# Fitting an antibody Fv to a DUF433 domain-containing protein

A protein surface rich in polar groups is already well served by water, so a binder must repay the hydrogen bonds it displaces. The site considered here, on a DUF433 domain-containing protein from the Bacteroidota/Chlorobiota group, poses this problem across helices bearing carboxylates and loops that mix polar side chains with proline and tyrosine rings.

Target sequence: MNYGAINIDYETMGGTPVFTGTRVPIQTLFDYIEGGDDLNEFLDDYPTVLKEVAIQVLEMAKKTLTNEKMLYENFAG

Starting Fv: VH: QVQLQESGPGLVKPSQTLSLTCSFSGFSGSTSLHDWGWIRQPSGKGLEWLAYIDYYGNTEYNPSLKSRLTISKDTSKNQVSLKITSVTAADTAVYFCARETPEMISYWGQGTLVTVSS VL: DIQMTQSTSSLSASVGDRVTITCRASQRIDDVLAWYQQKPGKAVKLLIYYANYLESGVPSRFSGSGSGTDYTLTISSLQQEDFATYFCQQAYDYPWTFGQGTKLEIK

The predicted pose of the binder on its target:
Amino acid sequence: MNYGAINIDYETMGGTPVFTGTRVPIQTLFDYIEGGDDLNEFLDDYPTVLKEVAIQVLEMAKKTLTNEKMLYENFAG
Amino acid sequence: QVQLQESGPGLVKPSQTLSLTCSFSGFSGSTSLHDWGWIRQPSGKGLEWLAYIDYYGNTEYNPSLKSRLTISKDTSKNQVSLKITSVTAADTAVYFCARETPEMISYWGQGTLVTVSS
Amino acid sequence: DIQMTQSTSSLSASVGDRVTITCRASQRIDDVLAWYQQKPGKAVKLLIYYANYLESGVPSRFSGSGSGTDYTLTISSLQQEDFATYFCQQAYDYPWTFGQGTKLEIK
């Protein structure tokens, strides 16, 4: 299953969502940011992830979190 | 500059437990977010991956040694450790600690020789 | 376990030569393959990851290629400092496994 910048393949990494074209979990980017490291630190440590692809993932999260309808559909009870 | 430094006993008697520690420094970001592993190389032979521990504390072990291996980390000390129980002469090797990603071993220590001998 | 085979254990070449080292996996590994350089008394050095990405700081004379089960490391113009043993390694599935190594000797 491919969502542009995000790939899910149950034959790979147990179906963990990864950056397309890599084995790097999407969660790792957010772990870095939550831990106080920036995007460039993440990209330096995981060089198979292209900056443009990482930004696309951040844009997907931004669009979801800044859209009232999408928030309701994904996070409201 | 990134450095991984192994520390170990040098000589261990058969049937005892081998304990190794790796200290790491020089990484620009938080090392608590990194995955760590251990690899060994018997003299004049190939490399054997032993174990890894991830950011969350999940572990994987080489099944050929699994019951004898324990990997652990102490993020407050920037250290990762390996124990191998019930050692024999077959465990004589140079032991490397390593920083891993899901795709490669990005940094290796310089290695420490452990000899198992009576 | 995935077996990694480097069919050539030792190879001699002259400075300036083009050298190719091969590695075969016992199954498809989706290009999740790395190459390492080992010199006596030095830490092992990552050269290539994900089959063909060059690690930062590694000279451009090193390159990787291949797909499926067959992979190669190429040194386009061999230098004196390239005397070393070279290992391939799959990172597709645990346990991670290495080829037996290819020792490159400079004539």

All structures and effects described here are computed by modelling the interface, and none is measured. Binder residues carry H: or L: for the heavy or light chain, while target residues have no prefix. Numbering is sequential along each chain and follows no antibody scheme.

In the starting model, CDR-H1 hydrogen-bonds to D37, E41 and D45, and CDR-H2 meets Q27 and D31. CDR-H3 and the light chain gather around R23 and the stretch from Y46 to T48. Each variant is compared with the parent sequence, meaning the best design so far.

## L:D31N + L:Y53K

The predicted effect of L:D31N + L:Y53K on binding is neutral, and the parent sequence stays. Neither L:D31 nor L:N31, in CDR-L1, holds a steady target contact. In CDR-L2, lysine gives up the tyrosine's packing against T48, while elsewhere H:Y55 gains contact with T28. The lost packing may be minor, or it may be offset.

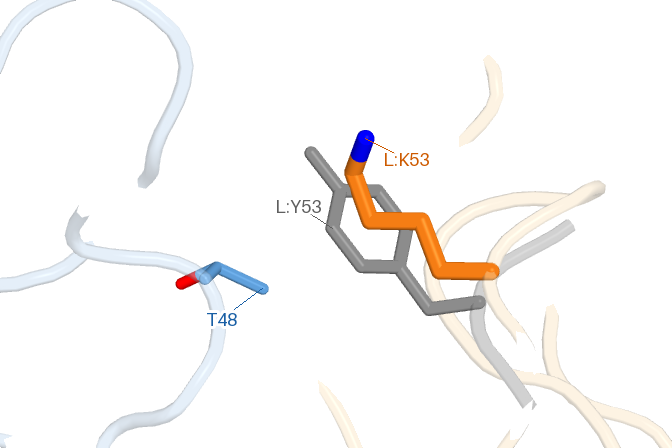
L:Y53K beside T48, with the old side chain gray, the new one orange and the target blue. Here and below, any dashes link polar atoms that lie close in one sampled model; some don't hold up in repeat predictions, and the text doesn't count them.

## H:Y56R

Swapped into the parent sequence, H:Y56R boosts predicted binding and is carried forward. The CDR-H2 tyrosine hydrogen-bonds to Q27 and D31 and rests against Q27. Arginine keeps the Q27 interactions but loses the bond to D31, and neighbouring H:Y55 settles against T28. A positive charge plausibly suits this acidic neighbourhood, although no salt bridge appears in this model.

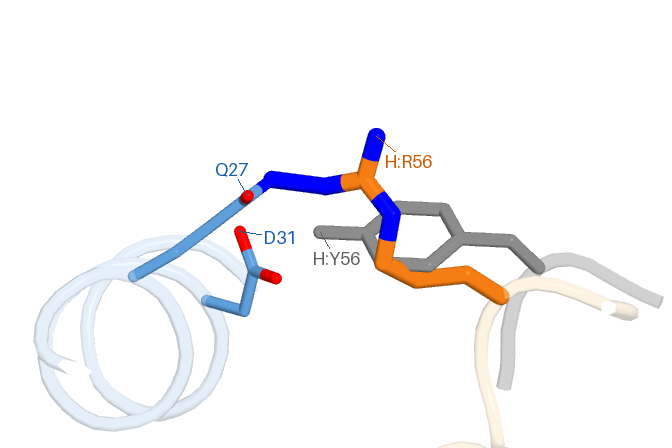
H:Y56R with target residues Q27 and D31.

## L:N52D

When L:N52D enters the binder, predicted affinity holds, and the replacement is not kept. Neither the amide nor the carboxylate at this CDR-L2 position engages the target, so the added charge probably lies too far away to matter.

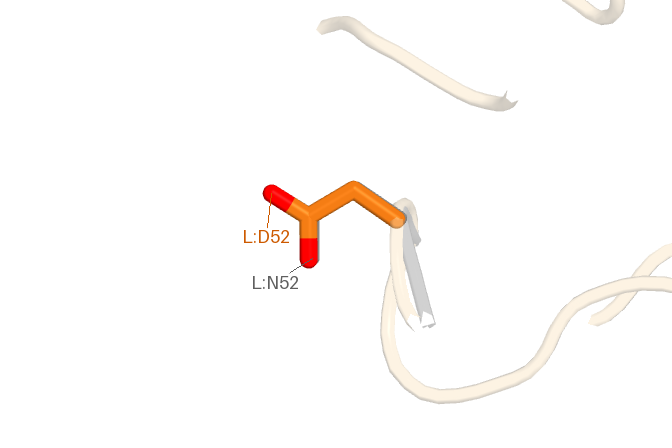
L:N52D, with no target residue near enough to draw.

## L:Y53F

With L:Y53F, the binder is predicted to bind about as tightly, so tyrosine stays. In the present parent sequence, L:Y53 no longer makes steady contact with the target, and phenylalanine makes none either. The hydroxyl therefore seems dispensable.

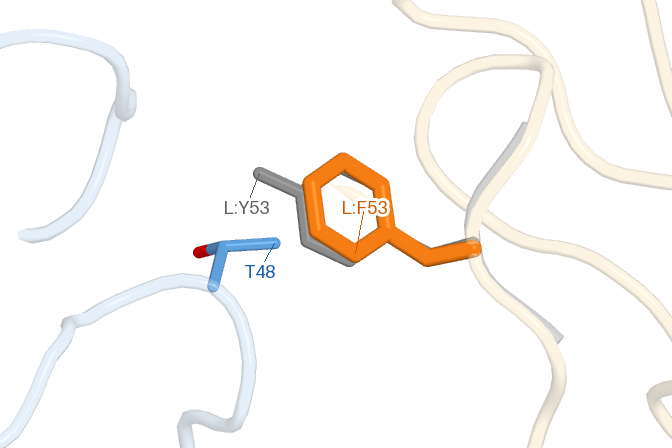
L:Y53F near target residue T48.

## H:E103D

The H:E103D variant looks, in the model, like a far worse binder than the parent sequence and is discarded. This CDR-H3 glutamate hydrogen-bonds to the R23 backbone and to T48, and lies against both residues. Aspartate preserves these interactions and also touches T22. In addition, H:P102 meets V24, and H:L33 forms a backbone hydrogen bond with Y46.

The contacts alone do not explain the loss. Aspartate is one methylene shorter, so reaching the same partners may strain the loop or shift the whole Fv.

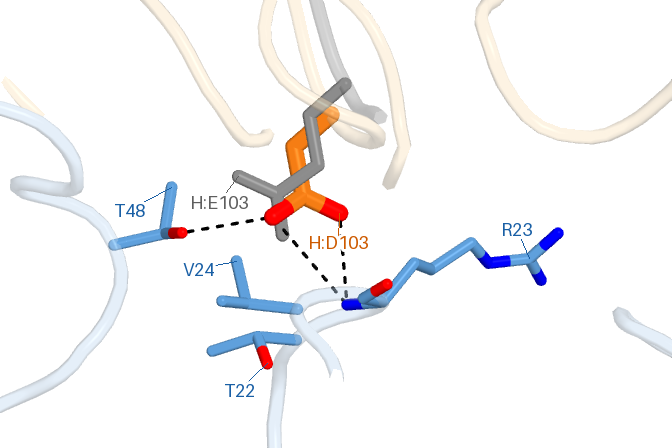
H:E103D among target residues T22, R23, V24 and T48.

## H:E103Q

For H:E103Q, the direction of predicted binding is steeply downward, and glutamate stays. The model finds no reliable placement for this variant, so its contacts cannot be read. Glutamine has the reach of glutamate but no charge, and it trades an acceptor oxygen for a donor group. This suggests that the R23 backbone and T48 call for a carboxylate.

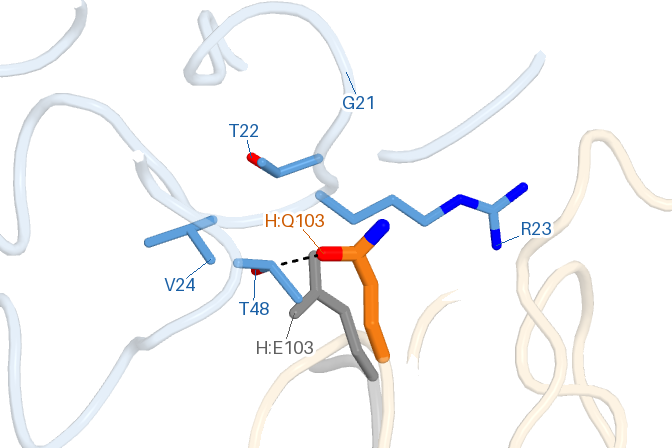
H:E103Q with target residues G21, T22, R23, V24 and T48.

## H:Y55H + H:E103N

Introduced together, H:Y55H + H:E103N severely impair predicted binding, and neither is kept. In the parent sequence, H:Y55 of CDR-H2 lies against T28 and D31 and hydrogen-bonds to them, while H:E103 holds R23 and T48. The variant's bound arrangement is uncertain. Asparagine lacks both the length and the charge of glutamate, which could account for the loss, but the histidine's share cannot be separated.

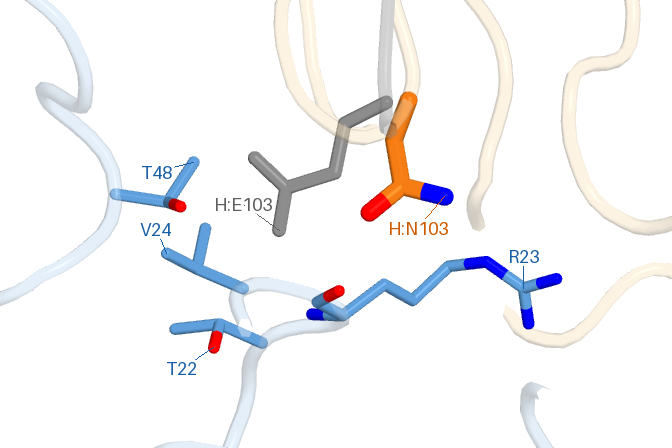
H:E103N, with the variant laid onto the earlier design's pose, beside T22, R23, V24 and T48.

## H:T59I + H:E103D

When H:T59I + H:E103D go into the binder, predicted affinity falls sharply, and the pair is discarded. Neither threonine nor isoleucine at this CDR-H2 position has a lasting target contact. Aspartate again keeps the bonds to R23 and T48, and again H:L33 reaches Y46 and H:P102 reaches V24. Since H:E103D alone causes a large loss, it is the likely cause here.

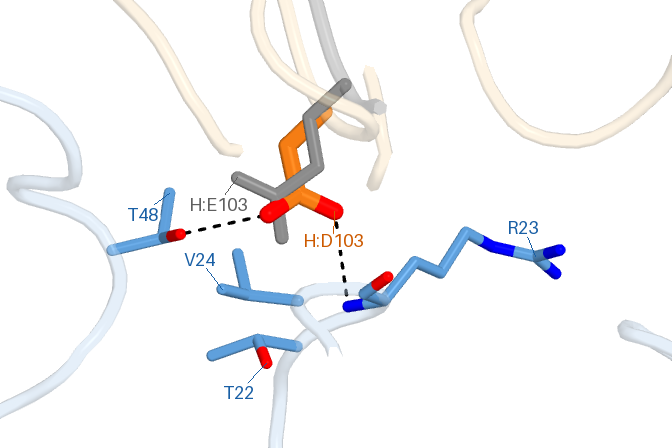
H:E103D facing target residues T22, R23, V24 and T48.

## L:Y53T

With L:Y53T, the modelled binder appears to hold the target about as tightly, and the parent sequence stands. The small threonine, like the ring it replaces, has no steady partner. The H:L33 bond to Y46 and the H:P102 contact with V24 appear here too, so they are unlikely by themselves to explain the cost of H:E103D.

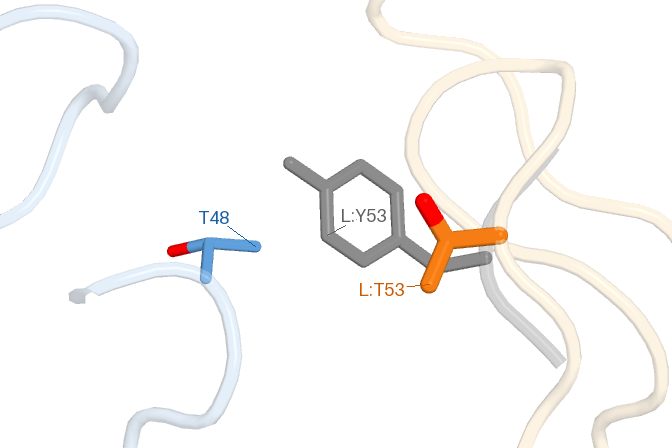
L:Y53T near target residue T48.

## L:V32Q

The L:V32Q variant is predicted to be a worse binder than the parent sequence and is dropped. Valine in CDR-L1 sits against R23. Glutamine keeps that contact and adds a hydrogen bond, while H:E103 touches T22 and L:Y50 bonds to the G21 backbone. However, the backbone hydrogen bond between L:Y92 and R23 disappears. The longer, polar side chain may disturb the seating of R23, and its new bond may not repay the cost of shedding water.

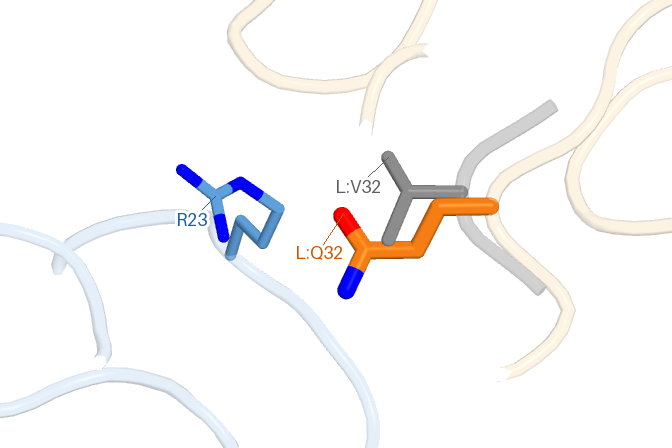
L:V32Q beside target residue R23.

## L:Y53K + L:Y92W

For L:Y53K + L:Y92W, predicted binding moves upward, and both replacements are carried forward. Tryptophan in CDR-L3 retains the backbone hydrogen bond to R23 and adds packing against that residue. L:K53, like the tyrosine before it, makes no steady contact, and H:M104 loses touch with P47.

A broad indole ring is a good partner for arginine, which makes tryptophan a plausible source of the gain. Neither replacement is tested alone, however, so the credit belongs to the pair.

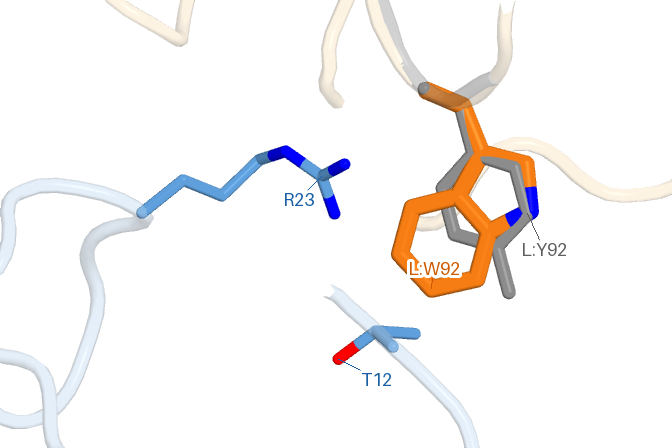
L:Y92W with target residues T12 and R23.

## H:H34K

Placed in the parent sequence, H:H34K strengthens predicted binding and is kept. The hydrogen bond from this CDR-H1 histidine to D45 becomes a salt bridge from lysine. Around it, H:S30 gains a hydrogen bond to D37, H:L33 gains a backbone hydrogen bond with Y32, and H:R99 closes against D45. Histidine is mostly uncharged at neutral pH, so the full charge of lysine probably complements D45 better and helps seat the loop.

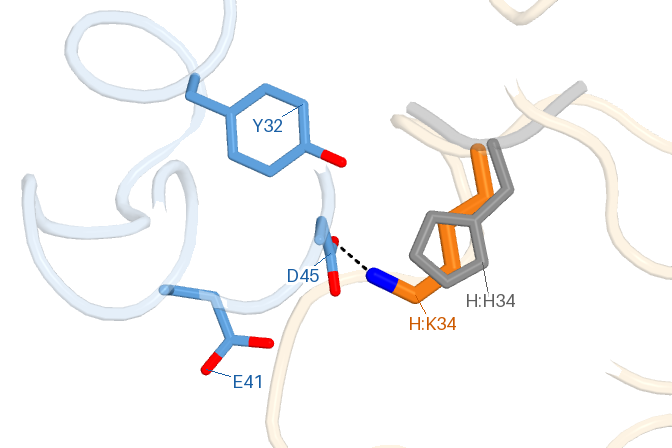
H:H34K with target residues Y32, E41 and D45.

## H:Y55T

When the binder takes on H:Y55T, computed affinity stays about level, and tyrosine is retained. Threonine still touches D31 but gives up the hydrogen bond to it and all contact with T28. The H:L33 bond to Y32 also goes. In exchange, H:R56 forms a salt bridge with D31 and L:W92 reaches T12, so losses and gains may roughly cancel.

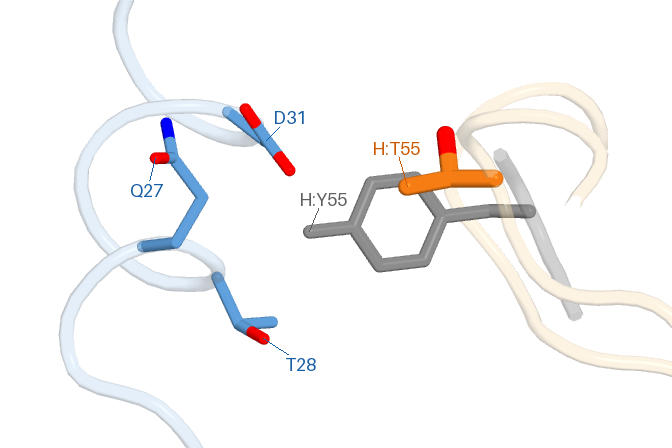
H:Y55T beside target residues Q27, T28 and D31.

## H:T101K

With H:T101K, the binder is expected to bind far less tightly, and the replacement is rejected. Threonine in CDR-H3 rests against Y46, whereas lysine lies against D45 and hydrogen-bonds to its backbone. H:R99 loses those same interactions and forms a salt bridge with D45 instead. H:P102 gains V24 and L:W92 gains T12, but the H:M104 contact with P47, present again in the parent sequence, is lost.

With H:K34 and H:R99 already serving D45, another long cation probably crowds the site at the expense of the fit over Y46 and P47.

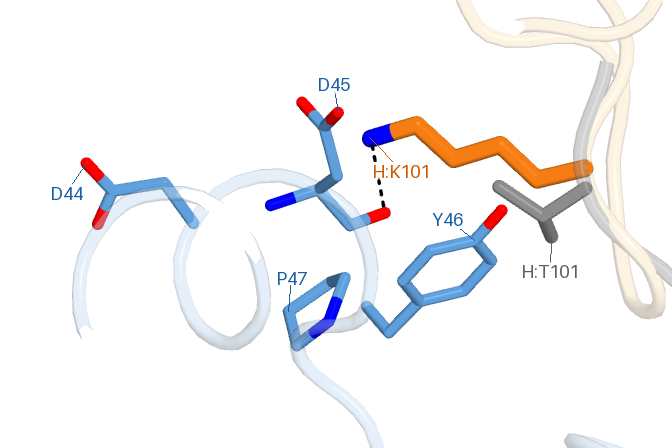
H:T101K with target residues D44, D45, Y46 and P47.

## H:K34F

The H:K34F variant is modelled as a worse binder than the parent sequence, so lysine stays. Phenylalanine touches D45 but cannot form the salt bridge. CDR-H1 also loses hydrogen bonds from H:G29 to E41, H:S30 to D37 and H:L33 to Y32. A nonpolar ring probably shields the carboxylate from water without compensating it, and its bulk may unseat the loop.

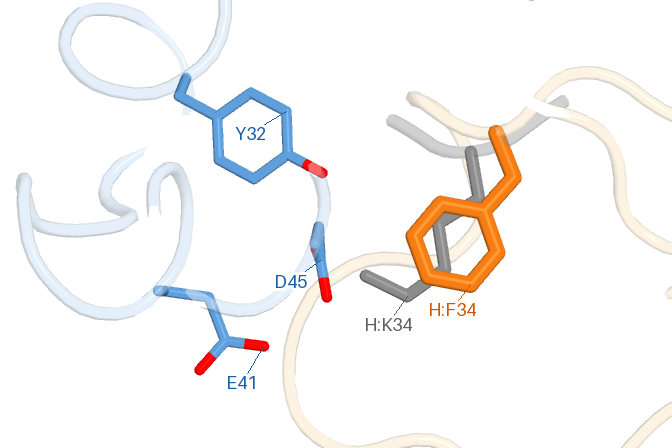
H:K34F with target residues Y32, E41 and D45.

## The design with H:H34K + H:Y56R + L:Y53K + L:Y92W

The best design overall carries these four replacements. It is predicted to bind far better than the starting Fv, and its interface is modelled with confidence.

Final Fv: VH: QVQLQESGPGLVKPSQTLSLTCSFSGFSGSTSLKDWGWIRQPSGKGLEWLAYIDYRGNTEYNPSLKSRLTISKDTSKNQVSLKITSVTAADTAVYFCARETPEMISYWGQGTLVTVSS VL: DIQMTQSTSSLSASVGDRVTITCRASQRIDDVLAWYQQKPGKAVKLLIYYANKLESGVPSRFSGSGSGTDYTLTISSLQQEDFATYFCQQAWDYPWTFGQGTKLEIK

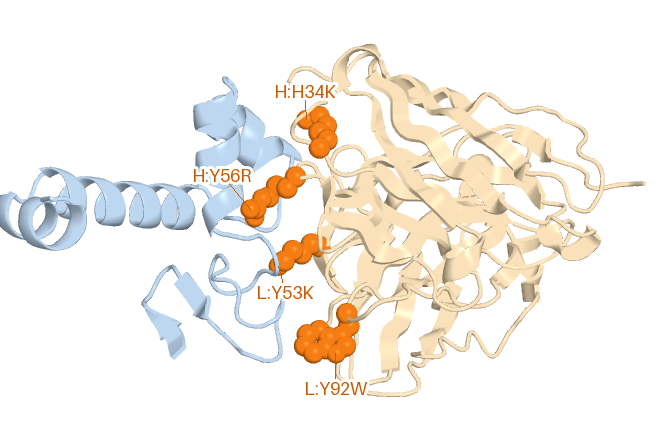
The whole final complex, with the target pale blue, the binder pale orange and the side chains that differ from the start as orange spheres.

## What this target asks of a binder

At the target's loops, the predictions favor close fit. H:E103 spans the R23 backbone and T48, and it appears to need both its charge and its length. Around R23, they favor compact, nonpolar L:V32 and the broad ring of L:W92, the latter tested only alongside L:Y53K. H:T101, H:P102 and H:M104 cover Y46 and P47, with L:Y49 and L:Y50 against T48.

On the acidic side, the predictions favor well-placed cations: H:K34 paired with D45, and H:R56 at Q27, near D31. The rest of CDR-H1 supplies hydrogen bonds to Y32, D37 and E41. L:N52 and light-chain position 53 tolerate the replacements tried, and H:Y55 can give way to threonine.

The predictions argue against shortening or neutralizing H:E103, putting lysine at H:T101, setting phenylalanine against D45, and replacing L:V32 with glutamine. Several of these changes add contacts yet weaken predicted binding, so a new interaction has to be weighed against the fit it disturbs.